Nanobody design against a DUF1540 domain-containing protein

The target was a DUF1540 domain-containing protein from unclassified Candidatus Epulonipiscium.

Target sequence: MPRLICNVDTCGHHYDSLCGLNSIGITGSSATTDSETKCSNFITYAGASNSMTGGSLNLDVQCQAVNCTHNERQKCQADFISIAGINAFTESDTECSGFCPK

Starting nanobody, numbered sequentially along the chain: QVQLQESGGGLVQPGGSLRLSCIASGRIDDDVLIGWFRQVPGKERTFVSGILWKDGTTYYVNSVKGRFTISRDRAKNTVYLQMNSLKPEDTAVYYCAASYYDDPRLYWGQGTQVTVSS

Predicted starting complex, target first:
Amino acid sequence: MPRLICNVDTCGHHYDSLCGLNSIGITGSSATTDSETKCSNFITYAGASNSMTGGSLNLDVQCQAVNCTHNERQKCQADFISIAGINAFTESDTECSGFCPK
Amino acid sequence: QVQLQESGGGLVQPGGSLRLSCIASGRIDDDVLIGWFRQVPGKERTFVSGILWKDGTTYYVNSVKGRFTISRDRAKNTVYLQMNSLKPEDTAVYYCAASYYDDPRLYWGQGTQVTVSS
């Protein structure tokens, strides 16, 4: 499980650079660049977004981006990734900055 | 477990440069990732750059690539962030943080103010 830092400050799961979920999905099965990947769990409002128990630094990352060197059988094996998208309005404004093309 | 102390912030004009330092004390495991985050008032901290202690692997967000350089000096237990070509949008409090593998927490320094204005 990678260490995950999330910069998507508008996401309902975001808490102080962490994600409050136990796992996330990264889409972009045809991606060749990081901008073609997206976090599928982005949400603008969620009851869990206000959890003061915080998030987890290590997450299970389900990844559809098969052209990424870190993708092994649709799971991310990187040591560290970040999710970019400061001020994201929709999930299309997010991306996996850890994407590394084969 | 680790304690971090930032320094090097200040006021600089656009296009200028600053070098931030983060001195780590306590145990520094090989799997630690030390990074810089920044925070503007009313917003949560956001990741800027990081370095893996064991092999020096570096990470940058796209907005700072080519302008910021992270490095480490293992003899001094220090991580540096060289910030060149500074822009007003780089104005923030910069925090150093440590991430240990299998530890759910980030360990934060106290922060150092960087202000870029004419």
């Amino acid at each position: 499980m990678p260490r995950l830092i999330c910069n998507v400050d508008t996401c309902g799961h975001h808490y102080d650079s962490l994600c409050g979920l136990n796992s996330i999905g990264i889409t972009g099965s045809s991606a060749t660049t990081d901008s073609e990947t997206k976090c599928s769990n982005f949400i603008t409002y969620a009851g869990a977004s206000n959890s003061m128990t915080g998030g987890s630094l290590n997450l299970d990352v389900q990844c559809q981006a098969v052209n990424c060197t870190h993708n092994e059988r649709q799971k991310c094996q990187a040591d560290f990734i970040s999710i970019a998208g400061i001020n994201a309005f929709t999930e299309s404004d997010t991306e996996c900055s850890g994407f590394c093309p084969k | 477990q680790v304690q971090l102390q930032e320094s090097g912030g200040g006021l600089v004009q656009p296009g200028g440069s600053l070098r931030l330092s983060c001195i780590a004390s306590g145990r520094i495991d090989d799997d630690v990732l030390i990074g810089w985050f920044r925070q503007v008032p009313g917003k949560e901290r956001t990741f800027v750059s990081g370095i893996l202690w064991k092999d020096g692997t570096t990470y940058y967000v796209n907005s700072v690539k080519g302008r910021f350089t992270i490095s480490r000096d293992r003899a001094k237990n220090t991580v540096y962030l060289q910030m060149n070509s500074l822009k007003p949008e780089d104005t923030a409090v910069y925090y150093c943080a440590a991430s240990y593998y299998d530890d759910p927490r980030l360990y934060w320094g106290q922060g150092t103010q960087v202000t870029v204005s004419s």

Every structure and every statement about binding here comes from computation rather than experiment.

The first design applied Tyr59Val/Tyr101Phe to the starting nanobody, the initial reference. In CDR2, Tyr59 had rested against target Phe80, while Tyr101 in CDR3 had lain against target Arg3 and hydrogen-bonded to the backbone of target Met1. The pair was predicted to impair binding severely, and no reliable pose emerged. Losing an aromatic ring at 59 or a hydroxyl at 101 could each have mattered.

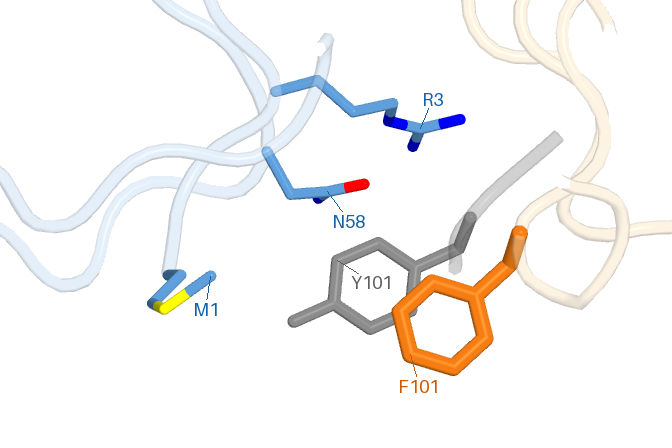
Tyr101Phe overlaid on the earlier pose near target Met1, Arg3 and Asn58, with the old side chain gray, the new one orange and target residues blue. Dashes in these pictures mark polar contacts in a single prediction; some don't hold up in repeat predictions, and the text doesn't count them.

Pro104Asp replaced a CDR3 proline that only grazed target Leu18 and Leu57. It was expected to help and became the reference. The aspartate lay lightly against the target's Ser56, Leu57 and Asn58 loop, while binder Leu106 lost its packing with Leu57. These contacts did not explain the gain, though a small polar group plausibly suited that loop.

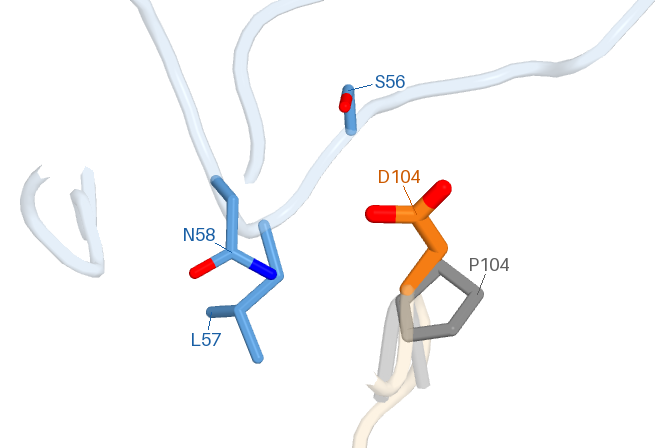
Pro104Asp beside target Ser56, Leu57 and Asn58.

Leu33Arg/Tyr100Leu altered a CDR1 leucine that packed against target Phe80 and a CDR3 tyrosine at the fringe of target Arg3 and Leu57. Predicted binding was greatly impaired, with no dependable pose. A charge at a hydrophobic contact was a likely cost, but the two changes were not separated.

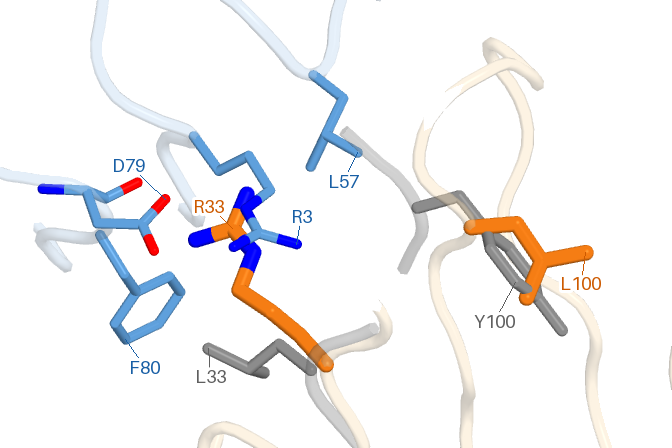
Leu33Arg/Tyr100Leu overlaid on the earlier pose near target Arg3, Leu57, Asp79 and Phe80.

Asp104Met exchanged the aspartate that brushed target residues 56 to 58 for a longer, nonpolar side chain. This was expected to hurt. Methionine packed against target Ser56 and binder Tyr101 gained contacts, while binder Glu44 lost packing with target Asp16. The loop apparently favored a short polar partner over added hydrophobic surface.

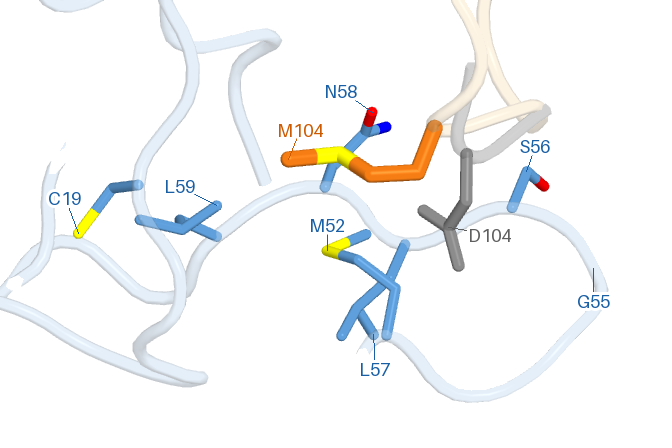
Asp104Met with nearby target residues including Ser56, Leu57 and Asn58.

Tyr101Leu/Leu106Trp changed two CDR3 residues. In this reference, Tyr101 made only faint contact with target Met1, Arg3 and Asp79, and Leu106 sat against target Ile5. Together the changes were predicted to impair binding badly, and the complex could not be placed with confidence. Tryptophan may have crowded the strand carrying Ile5, or the tyrosine may have been missed.

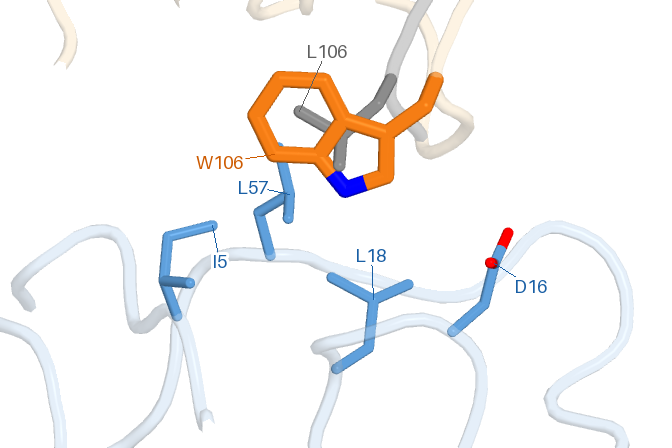
Leu106Trp near target Ile5, Asp16, Leu18 and Leu57.

Ser99Leu enlarged a CDR3 residue whose contact had been a backbone hydrogen bond to target Arg3. The change was predicted to improve binding and joined Asp104 in the reference. Leucine kept that bond and reached target Ile5, Leu57 and Phe80, while binder Leu106 gained packing with target Leu18. It probably filled a hydrophobic space that serine had left open, outweighing a lost salt bridge between binder Lys43 and target Asp9.

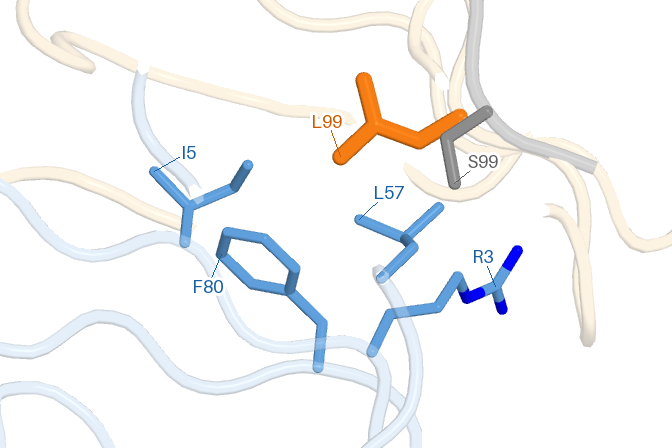
Ser99Leu among target Arg3, Ile5, Leu57 and Phe80.

Leu52Arg put a positive charge in CDR2, where leucine had skimmed target Arg3 and Asp79. It was expected to hurt considerably. The arginine formed a salt bridge with Asp79 but also came close to the target's Arg3. Repulsion between the like charges may have outweighed the bridge, a reminder to judge a new charge against all its neighbors.

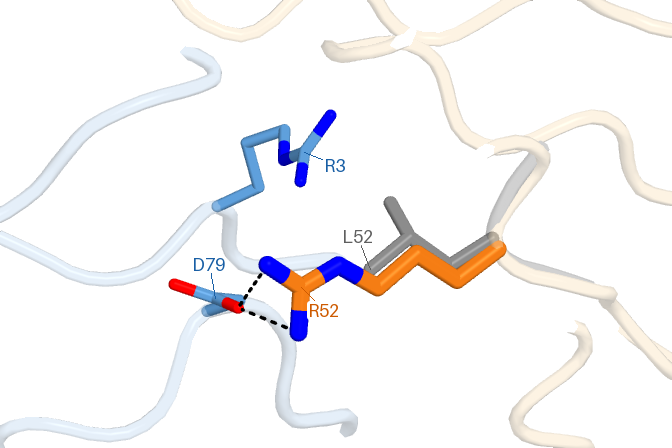
Leu52Arg near target Arg3 and Asp79.

Leu52Gln/Leu99Glu replaced that same lightly engaged CDR2 leucine along with the one nestled against target Ile5, Leu57 and Phe80. The prediction was for heavily impaired binding, without a trustworthy pose. Burying a carboxylate among hydrophobic groups is usually costly, which made Glu99 a plausible cause, although Gln52 could have contributed.

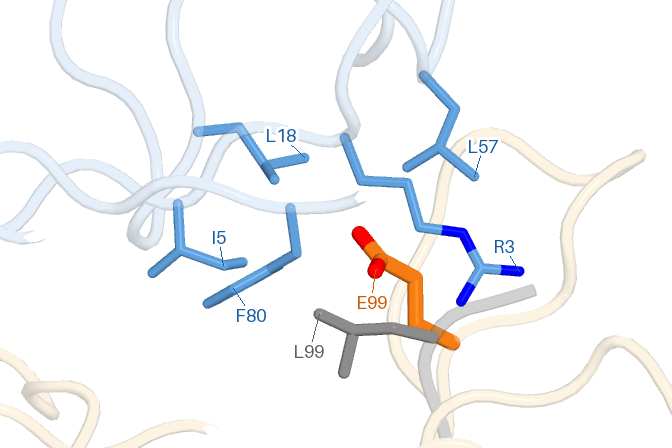
Leu99Glu with target Arg3, Ile5, Leu18, Leu57 and Phe80.

Tyr59Leu/Asp103Ser removed the ring lying on target Phe80 and a CDR3 aspartate just within reach of target Leu57 and Asn58. This combination was expected to hurt greatly. Leu59 still met Phe80, but Ser103 had no stable contact. Binder Phe47 lost its packing with Phe80 and binder Thr46 with target Ile86, while binder Asp31 traded its backbone bond to target Arg3 for a salt bridge. Looser framework packing may have been the cost, though neither change could be singled out.

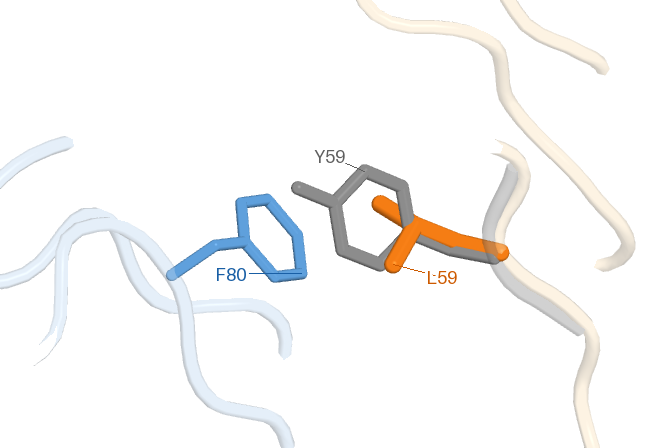
Tyr59Leu beside target Phe80, with the old binder overlaid on the new pose.

Tyr59Ile changed only the tyrosine in contact with target Phe80. A large impairment of binding was predicted, and no credible pose was found. Since isoleucine is also hydrophobic, the result suggested that this site needed something more specific, perhaps the flat ring or reach of tyrosine.

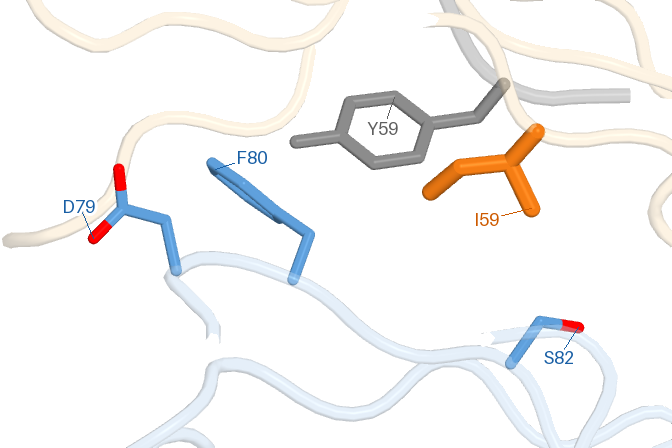
Tyr59Ile near target Asp79, Phe80 and Ser82.

Asp29Ser/Tyr100Gln altered a CDR1 aspartate with no lasting target contact and the tyrosine on the margin of target Arg3, Leu57 and Asn58. The pair was predicted to improve binding, and both changes were carried into the reference. Ser29 made no steady contact and Gln100 only brushed Leu57. Elsewhere, binder Leu52 now packed against target Asp79, Tyr101 bonded to the backbone of target Met1, and Asp104 settled against target Ser56. The benefit was probably indirect, through better seating of the binder's loops, and could not be assigned to either change.

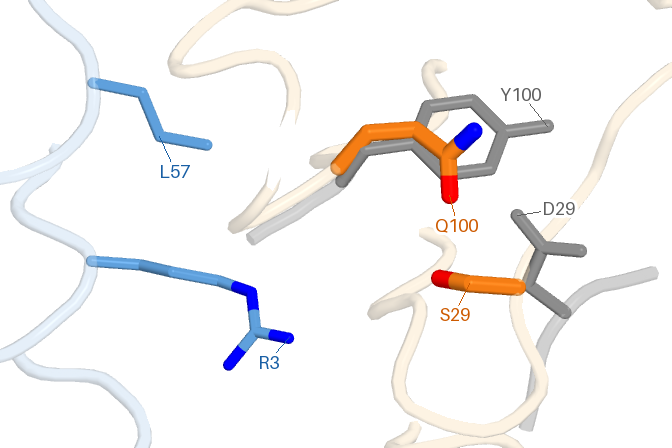
Tyr100Gln and Asp29Ser, with target Arg3 and Leu57.

Asp104Tyr replaced an aspartate that by now hydrogen-bonded to target Ser56 and Asn58 and to the backbone of Leu57 and Asn58. It was expected to hurt. Tyrosine packed against target Gly54 and Gly55 instead, and binder Tyr101 lost its bonds to target Met1 and Asn58. As with methionine, extra bulk seemed a poor substitute for a compact hydrogen-bond acceptor.

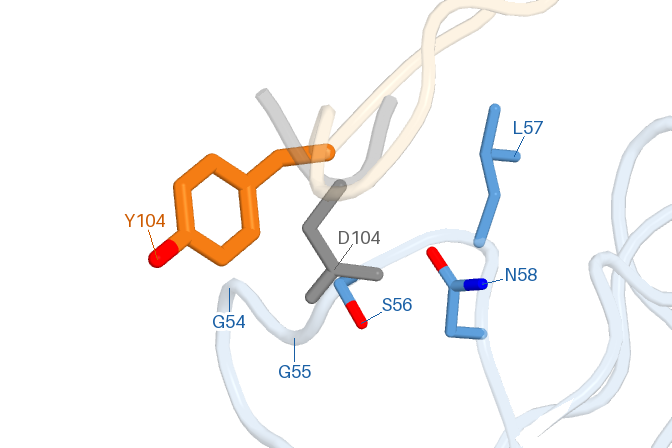
Asp104Tyr along target Gly54, Gly55, Ser56, Leu57 and Asn58.

Lys54Ser shortened a CDR2 residue that had no persistent contact with the target. Predicted binding was essentially unchanged, and the reference kept its lysine. Serine also stayed clear of the target, consistent with a position outside the interface.

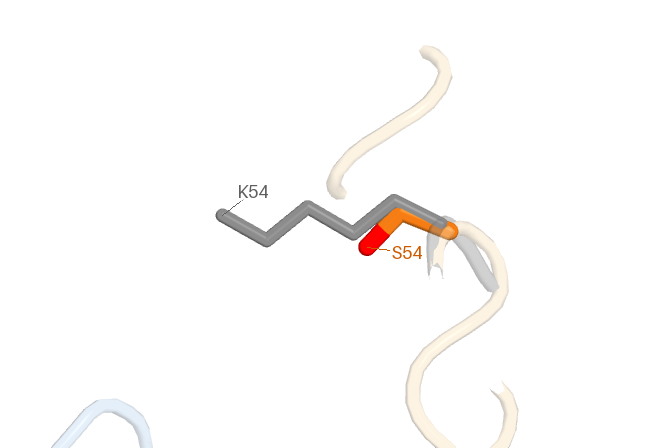
Lys54Ser, with no target residue close enough to be drawn.

Asp31Asn neutralized a CDR1 residue that bonded through its backbone to target Arg3. This was expected neither to help nor to hurt appreciably, and it was not retained. Asparagine kept the bond and added another to Arg3, but binder Leu99 and Asp104 lost backbone bonds to target Arg3 and Leu57, respectively. Gains and losses may have cancelled, and the negative charge appeared dispensable.

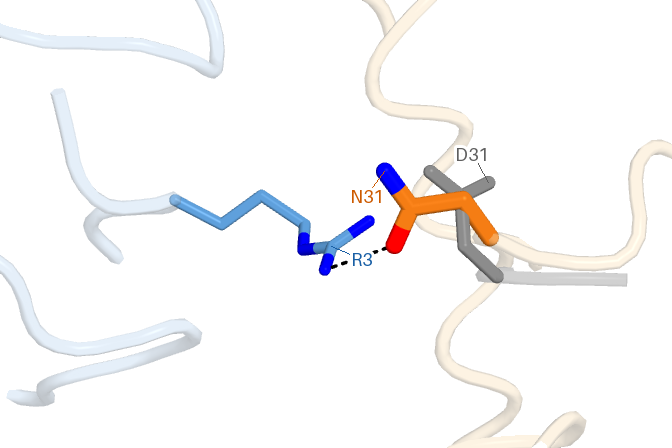
Asp31Asn beside target Arg3.

Leu99Trp enlarged the residue packed against target Arg3, Ile5, Leu57 and Phe80. The model predicted impaired binding. Tryptophan kept all those partners and the backbone bond to Arg3. New contacts appeared elsewhere, but binder Leu52 came off target Asp79 and Asp104 came off target Ser56. The space that suited leucine better than serine was probably too tight to take an indole without displacing its neighbors.

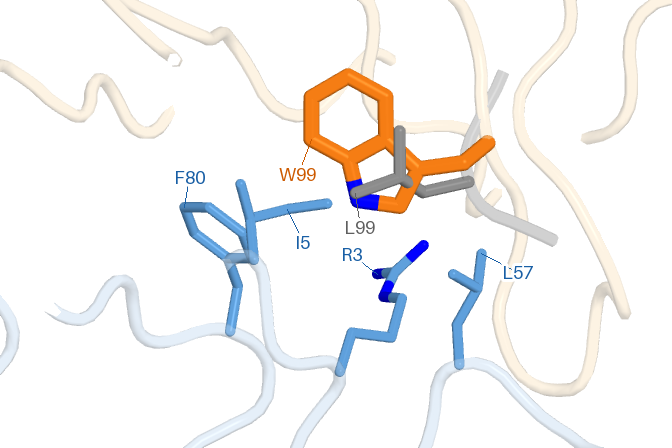
Leu99Trp among target Arg3, Ile5, Leu57 and Phe80.

Arg105Ile changed a CDR3 residue in only glancing contact with target Leu57. It was predicted to impair binding sharply. Isoleucine found no stable partner, and neighboring Asp104 lost its packing with target Ser56 and its bonds to the Leu57 backbone. Arginine may therefore have supported the loop shape that presented Asp104, despite touching so little of the target itself.

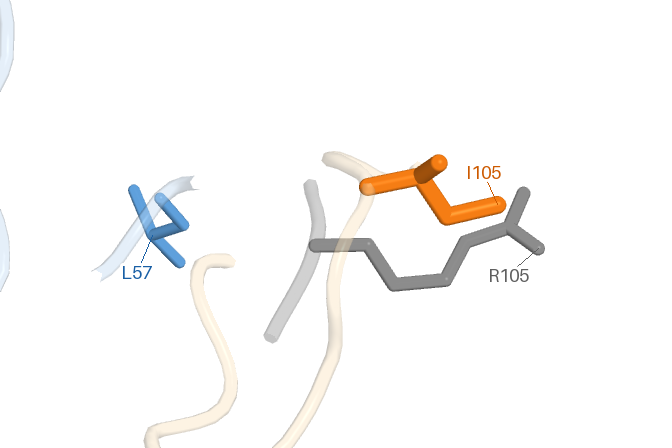
Arg105Ile near target Leu57.

Tyr59Leu, this time alone, again replaced the ring against target Phe80. By itself it was expected to hurt severely. Leucine contacted target Phe80, Ile81 and Ser82, but the pose shifted. Binder Glu44 lost its contacts with target His14 and Asp16, and binder Asp55 approached the like-charged target Asp79. Taken with the isoleucine result, this suggested that tyrosine helped set the orientation of the whole nanobody.

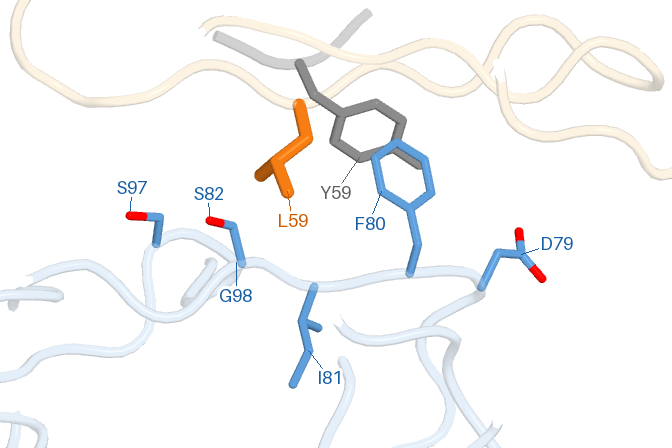
Tyr59Leu with nearby target residues including Asp79, Phe80, Ile81 and Ser82.

The best design overall carried Asp29Ser/Ser99Leu/Tyr100Gln/Pro104Asp. It was predicted to improve binding greatly over the starting nanobody, and its interface was modelled with confidence.

Its sequence was: QVQLQESGGGLVQPGGSLRLSCIASGRISDDVLIGWFRQVPGKERTFVSGILWKDGTTYYVNSVKGRFTISRDRAKNTVYLQMNSLKPEDTAVYYCAALQYDDDRLYWGQGTQVTVSS

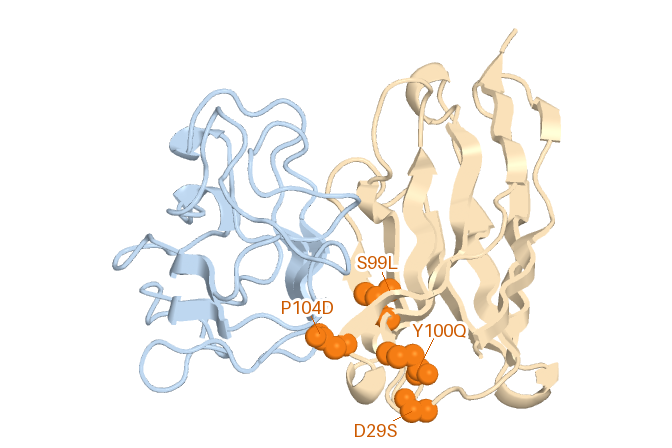
The whole final complex, with the target pale blue, the binder pale orange and side chains that differ from the start shown as orange spheres.

The predictions favored a binder that covered the target's hydrophobic Ile5, Leu57 and Phe80 with well-fitted side chains. Binder position 99 did best with leucine, a medium-sized hydrophobic residue, and position 59 with tyrosine. Binder Leu33, Phe37, Phe47 and Leu106 completed this surface, though none was tested alone. The framework also contributed through binder residues 43 to 47, including a salt bridge from Arg45 to target Asp16.

Around that core, the predictions favored a short polar aspartate at binder position 104 for the target's Ser56 to Asn58 loop, with Arg105 kept beside it. Binder residues 31 and 99 offered backbone bonds to target Arg3, Tyr101 reached target Met1 and Asn58, and Leu52 rested on target Asp79. Ser29 and Gln100 were favored as a pair, while serine at 54 and asparagine at 31 were tolerated. The changes to avoid were aliphatic replacements for Tyr59 or Arg105, bulky residues at 104, tryptophan at 99, arginine at 52 near the target's Arg3 and, less certainly, charges within the hydrophobic core.